Q: The target is the dynamin-like helical domain-containing protein from Helicobacter pylori.

Target sequence: MSAKAHLILYALNPSNPIKESHKDDLKRLFRTLNLLSRTIFVISRFDEEADIEDEEDYNKRFKIKKENIQNRLNDLISLSEKEKESLSIVAVAANPFNEGLEHWLKHKEEFQKLSHIKTLQDATQKKIKENGGKLTIIEETKKSVIQDVVDR

Starting binder: REEREEREELELYRELKRMLRRFKKRIREIFEREEDEDEDERFFAIPFEFYDRDGIPYPIMVIFEDKKEVEEFIGRILFPIYLWFKYNAIKRRQ

Predicted complex (target, then binder):
Amino acid sequence: MSAKAHLILYALNPSNPIKESHKDDLKRLFRTLNLLSRTIFVISRFDEEADIEDEEDYNKRFKIKKENIQNRLNDLISLSEKEKESLSIVAVAANPFNEGLEHWLKHKEEFQKLSHIKTLQDATQKKIKENGGKLTIIEETKKSVIQDVVDR
Amino acid sequence: REEREEREELELYRELKRMLRRFKKRIREIFEREEDEDEDERFFAIPFEFYDRDGIPYPIMVIFEDKKEVEEFIGRILFPIYLWFKYNAIKRRQ
């Protein structure tokens, strides 16, 4: 049985997050469909932006990228202060040092620390809790941005 | 006990590699269908499945800004994280 709830992971390339060419799609997703509160922005490959073995560097770099993403979203869809404060943004490095999946299955404690996957798991669970444990399936008849892309 | 755990991990790894190959094939099929459109003006949404702490699957939608990013995100970020959650859920049920 398909679930009736959707959580959105918006995947971001750290070098060029939030493309201006997608402005109309972003407005449809976040304004017309009002899905910002169901969205987690995931900065991928964060080991390319930060020293993931150095918590201070990681936190510094993450803060910079978070602010950049907030500013780009604000430029494109005009975020309120409440929306800026409630944005869910996480950064992950799911293949630290390019060692590969086989390596990290053998070094689970190091992987969990270096990848920051717990922050994504925590953010996901928080979003589910905030929406009462249910997320509404987006109806196909409304011709949403999500449906146009999925049907392709 | 240690031999049992090693065999279970190897079997899981093989299953995960097969799932990764199937996901990559599915993603490429989706992109071939969309080659006729202006790829730079649209982001892409792919339905996917995550697992909670108890191993219960729930639906998600993953949005990508670039076709080139889909294979990279799947292969480096989403697939390893999905498999990591599933592996931990299996361990908790045992």

All structures and binding effects here are predicted from computer models, not measured.

The first variant is I30L/R42W/L78K. Binder Arg42 forms a salt bridge with target Asp25, Leu78 grazes target Leu9, and Ile30 has no stable target contact. What happens?

A: It ranks far worse, with no reliable pose. Losing the bridge or putting a charge near a hydrophobic patch could be responsible.

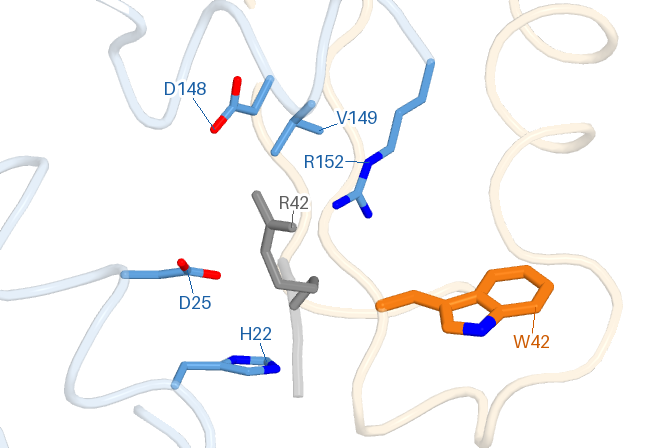
R42W, overlaid on the earlier pose, with the old side chain gray, the new orange, and target residues including His22, Asp25 and Arg152 blue. Dashes in these pictures mark polar contacts in a single prediction; the text follows the consensus of the predictions, so the two can differ.

Q: What about F50V/D52T/I60W? On the binder's strands, Phe50 rests against target Leu9 and Leu120, Asp52 brushes target Gln125, and Ile60 meets target Leu7 and Leu9.

A: This is predicted to bind worse. Val50 and Thr52 lose touch with the target, and Trp60 only skims Ile60's partners, suggesting poorer hydrophobic packing.

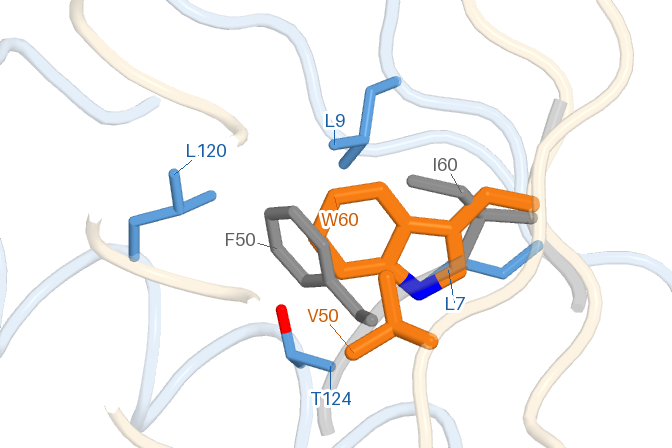
I60W and F50V with target Leu7, Leu9 and Leu120.

Q: And D66E/E69D/R76G? Binder Asp66 pairs with target Lys19, Glu69 engages target Asn13 and Arg45, and Arg76 hydrogen-bonds to target Asn98.

A: It ranks better and becomes the baseline. Glu66 and Asp69 keep the salt bridges to target Lys19 and Arg45, while Gly76 grazes target Ala94. Binder Pro80 and Trp84 gain packing, so removing the long arginine may let the third helix settle, though no mutation is isolated.

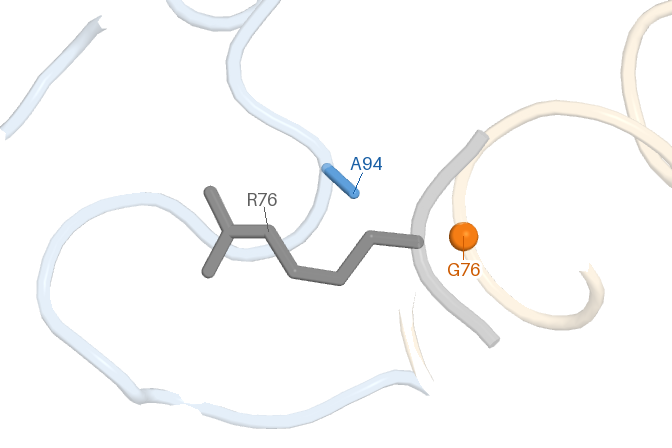
R76G beside target Ala94, with the old binder overlaid on the new pose.

Q: How does F43Y/F48V/E72R fare? Binder Phe43 nestles among target Tyr10, His22, Asp25 and Leu29, Glu72 touches target Asn95, and Phe48 has no target partner.

A: It is predicted to impair binding severely. Tyr43 keeps only target Asp25, and Arg72 lies against target Arg45. A poorly accommodated hydroxyl and charge repulsion are both plausible causes.

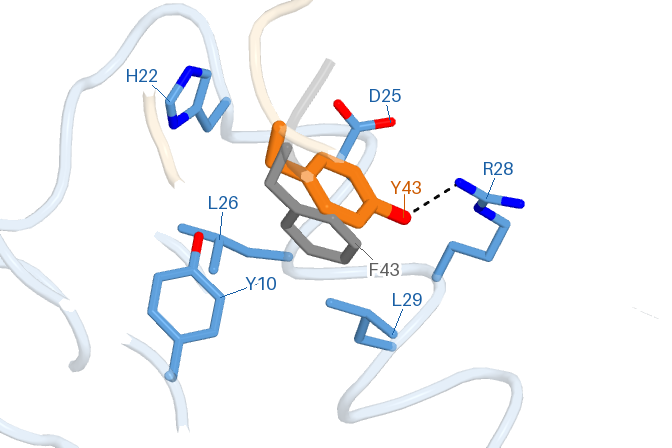
F43Y with target Tyr10, His22, Asp25 and Leu29.

Q: Next is E41Q/M61V/E65Y. Binder Glu41 skims target Ser21, His22 and Asp25, and Met61 pairs backbones with target Leu7 and Leu9. Binder Glu65 contacts target Tyr10 and His22 and hydrogen-bonds to the target backbone at Ile18 and Lys19.

A: That ranks far worse and yields no dependable pose. Tyrosine may be unable to replace the carboxylate's hydrogen bonds.

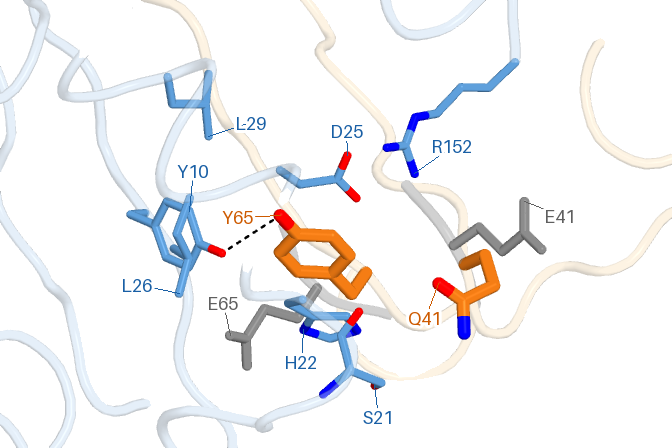
E65Y and E41Q with target Tyr10, Ser21 and His22.

Q: What of Y51E/M61F/E65H? It changes the same strand-pairing Met61 and hydrogen-bonding Glu65, plus binder Tyr51, which lacks a target partner.

A: It too is predicted to bind far worse, with no trustworthy pose. Both variants replace Met61 and Glu65 together, so either loss could matter.

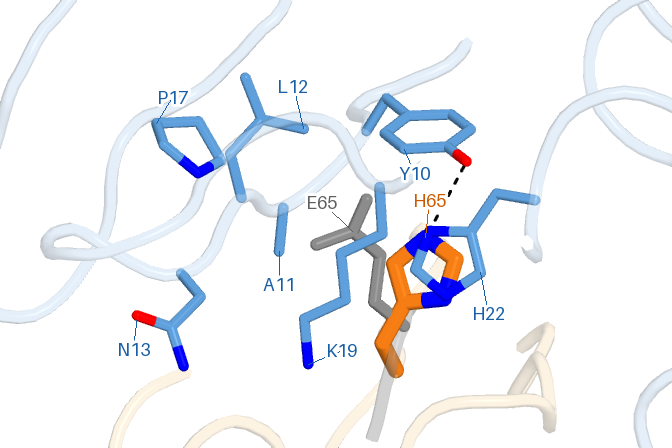
E65H with target Tyr10, Lys19 and His22.

Q: And P59D/K91F? Binder Pro59 touches target Ile137, while Lys91 makes no lasting contact.

A: The ranking is about the same, so the baseline stays. Asp59 pairs backbones with target His6 and Leu7 and bridges to target Lys142, and Phe91 reaches target Ile128. These contacts bring no clear gain.

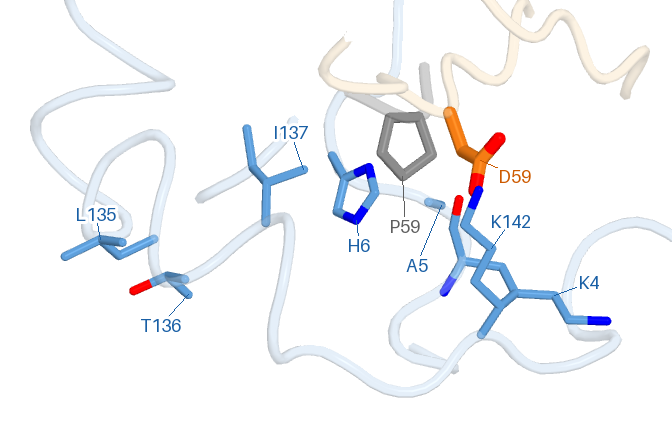
P59D with target His6, Ile137 and Lys142.

Q: In F23M/V62F, binder Phe23 is off the interface and Val62 lies against target Leu9. What is predicted?

A: Little change, and neither mutation is kept. Met23 stays uninvolved and Phe62 still meets target Leu9, so there seems to be room for a ring.

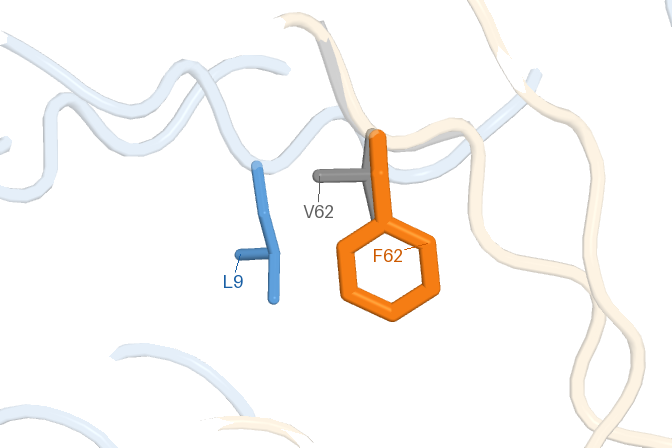
V62F with target Leu9.

Q: How about D40E/I81L? Binder Asp40 makes backbone hydrogen bonds with target Ser21 and His22, and Ile81 sits against target Ile117, Leu120 and Gln121.

A: This pair is expected to help and joins the baseline. Glu40 loses those bonds, while Leu81 retains target Leu120 and Gln121. Leucine may fit that helical surface better, but the contacts don't explain the gain.

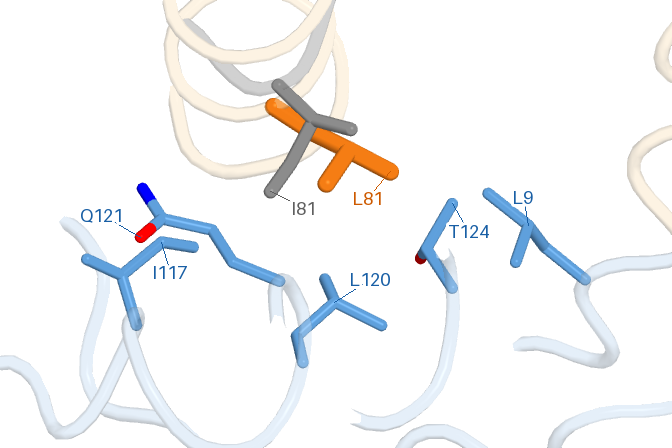
I81L with target Ile117, Leu120 and Gln121.

Q: Then P59D/I60V/I90V? Binder Pro59 now contacts target Lys4, His6 and Leu7, Ile60 covers target Leu7 and Leu9, and Ile90 has no regular partner.

A: Predicted binding hardly moves, leaving the baseline in place. Asp59 retains backbone pairing with target Leu7, Val60 keeps both leucines, and Val90 stays free. The strand apparently tolerates a smaller branched residue.

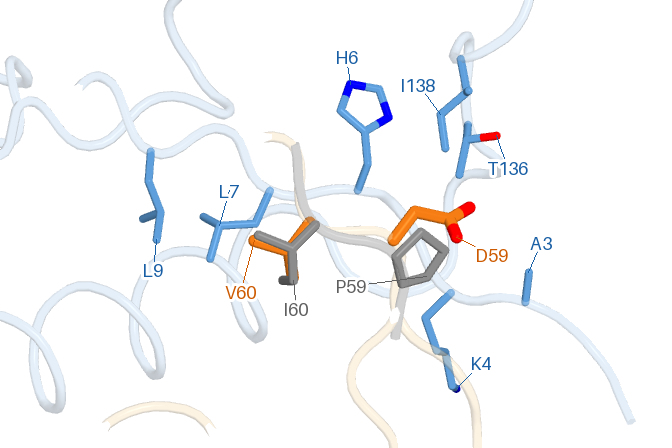
P59D and I60V with target His6, Leu7 and Leu9.

Q: What does D52W/D54E/L81V do? Neither binder aspartate holds a target contact, whereas Leu81 meets target Leu120 and Gln121.

A: It is expected to hurt badly. Trp52 finds target Ile128, but Val81 trades its partners for target Ile117, and binder Phe43 loses contacts as the pose moves. Valine may be too short, although the other mutations could contribute.

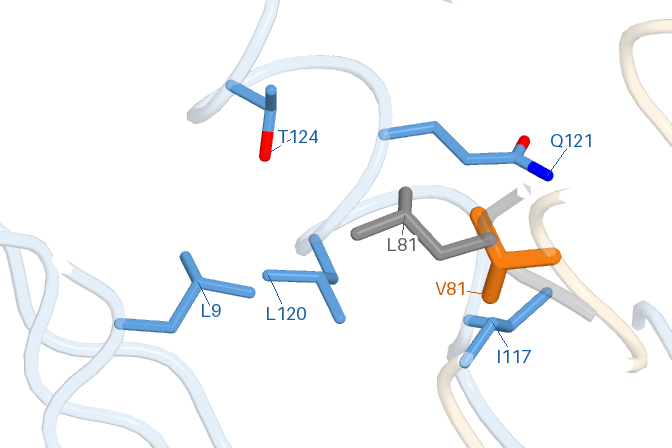
L81V with target Ile117, Leu120 and Gln121.

Q: And R42Q/F64G? Binder Arg42 bridges to target Asp25 near target Arg28, and Phe64 covers target Ala11.

A: The variant ranks worse. Gln42 disengages and Gly64 hardly reaches the alanine. The lost bridge and a more flexible strand may outweigh any relief of repulsion between the arginines.

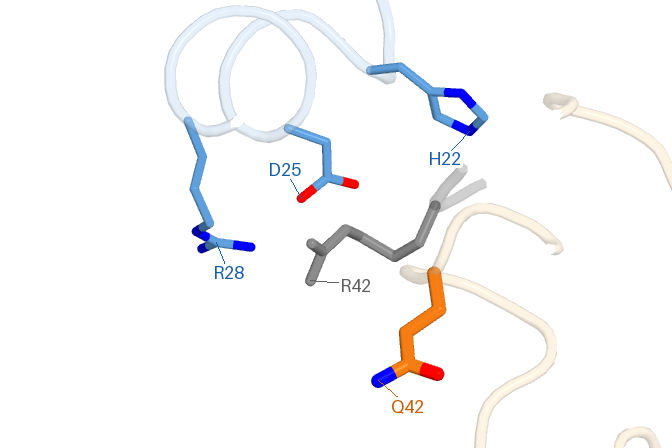
R42Q with target His22, Asp25 and Arg28.

Q: Consider E41W/D52I/V62Y. Binder Glu41 now hydrogen-bonds to target Ser21, Asp52 is unengaged, and Val62 touches target Leu9.

A: It is predicted to bind far worse. Trp41 and Ile52 make no stable contact, while Tyr62 keeps the leucine. Binder Phe43 and Pro59 lose backbone hydrogen bonds, suggesting that both loop and strand are disturbed.

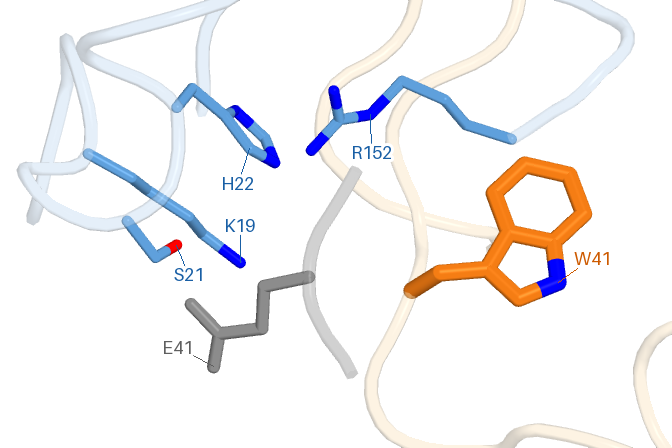
E41W with target Lys19, Ser21 and His22.

Q: What about E9D/E65D/R92K? Binder Glu9 pairs with target Lys108, Glu65 holds the target backbone at Ile18 and Lys19, and Arg92 has no partner.

A: It ranks about level and is not adopted. Asp9 keeps its bridge, Lys92 stays free, and Asp65 bonds to target Asn13's backbone and bridges to target Lys19. The shorter acid seems to compensate with new interactions.

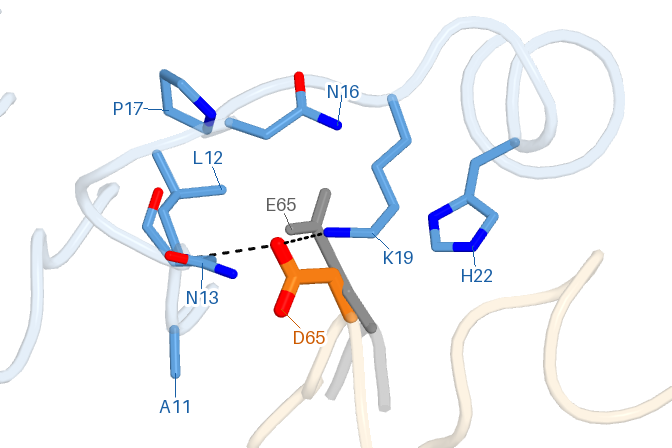
E65D with target Leu12, Asn13 and Lys19.

Q: And P59D/K68E/I74L? Binder Pro59 lies along target Lys4, His6 and Leu7, while Lys68 and Ile74, in the binder's third helix, lack steady contacts.

A: This is predicted to improve binding and becomes the baseline. Asp59 makes backbone hydrogen bonds with target His6 and Leu7, Glu68 and Leu74 remain uninvolved, and the binder's first helix gains packing against target Leu105 and Lys106. Earlier variants containing P59D were neutral, so the helix mutations may contribute indirectly.

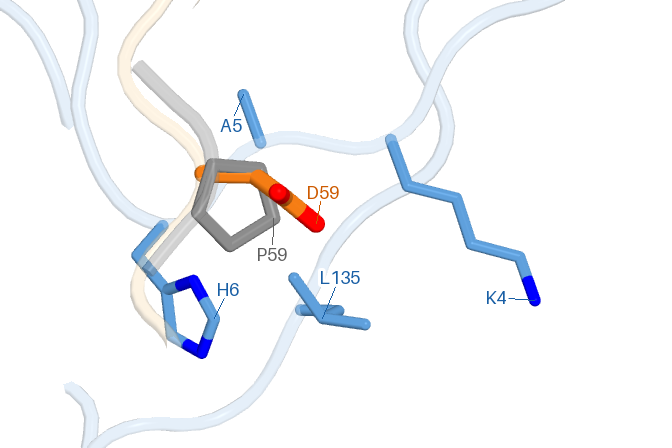
P59D with target Lys4, Ala5 and His6.

Q: How does E41I/F85L compare? Binder Glu41 brushes target Ser21, His22 and Asp25, and Phe85 leans on target Thr124 and Ile128.

A: It ranks far worse. Ile41 remains peripheral, Leu85 loses contact, and binder Arg42 and Phe43 lose their bonds to target Asp25. Either an unsettled loop or lost aromatic packing could explain it.

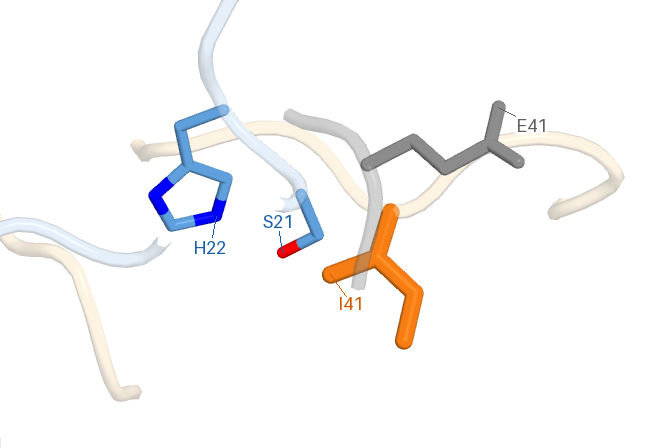
E41I with target Ser21 and His22.

Q: What about P47R/F50L/P57V? None of these binder strand residues now touches the target consistently.

A: They are expected to hurt greatly. Arg47 finds no partner, Leu50 meets target Ile138, and Val57 grazes the target around Lys4. Binder Arg42 loses its salt bridge, perhaps because the altered strands reposition the binder.

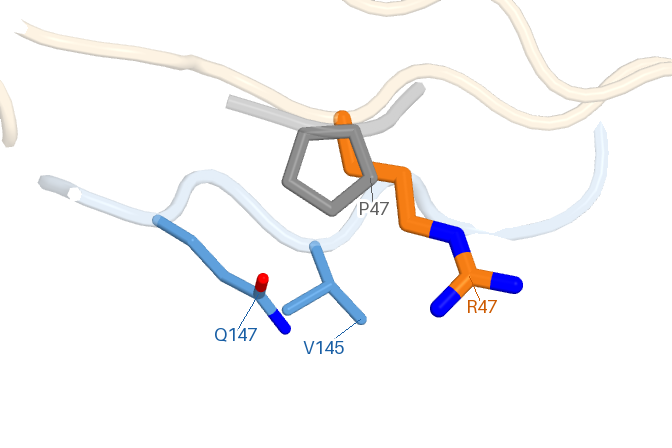
P47R with target Val145 and Gln147.

Q: Which design is best overall?

A: The one carrying D40E/P59D/D66E/K68E/E69D/I74L/R76G/I81L. It ranks far better than the start and has a confidently predicted interface.

Final sequence: REEREEREELELYRELKRMLRRFKKRIREIFEREEDEDEEERFFAIPFEFYDRDGIPYDIMVIFEEKEDVEEFLGGILFPLYLWFKYNAIKRRQ

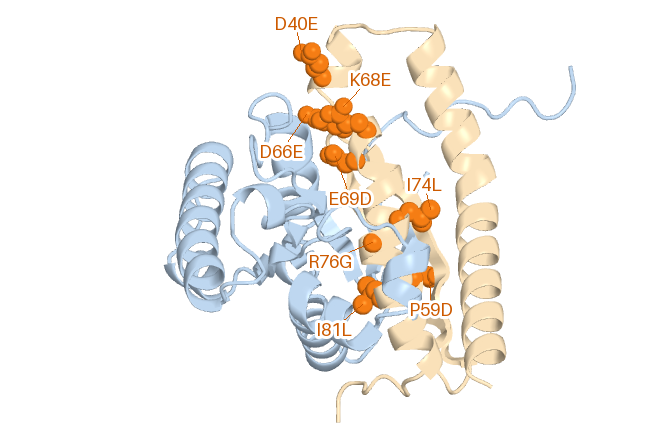
The final complex, with the target pale blue, the binder pale orange and mutated side chains as orange spheres.

Q: What does this target want from a binder?

A: The predictions favor a strand at binder positions 59 to 64 that pairs backbones with target Leu7, Leu9 and Ala11, with hydrophobic side chains such as Ile60, Val62, Ile63 and Phe64. In the binder's loops, they favor Arg42 opposite target Asp25, Phe43 against target Tyr10 and Leu29, and acids at 65 and 66 near target Lys19.

The preferred third helix offers acids at 69 and 72 to target Arg45, then a hydrophobic face: Phe73 and Ile77 by target Val42, and Leu81, Trp84 and Phe85 along the target helix from Leu120 to Ile128.

Because mutations came in groups, the warnings are tentative. The predictions argue against removing binder Arg42, using tyrosine at 43, placing hydrophobic residues at 41, tryptophan at 60 or rings at 65, adding positive charge at 72 or 78, and shrinking 50, 64, 81 or 85.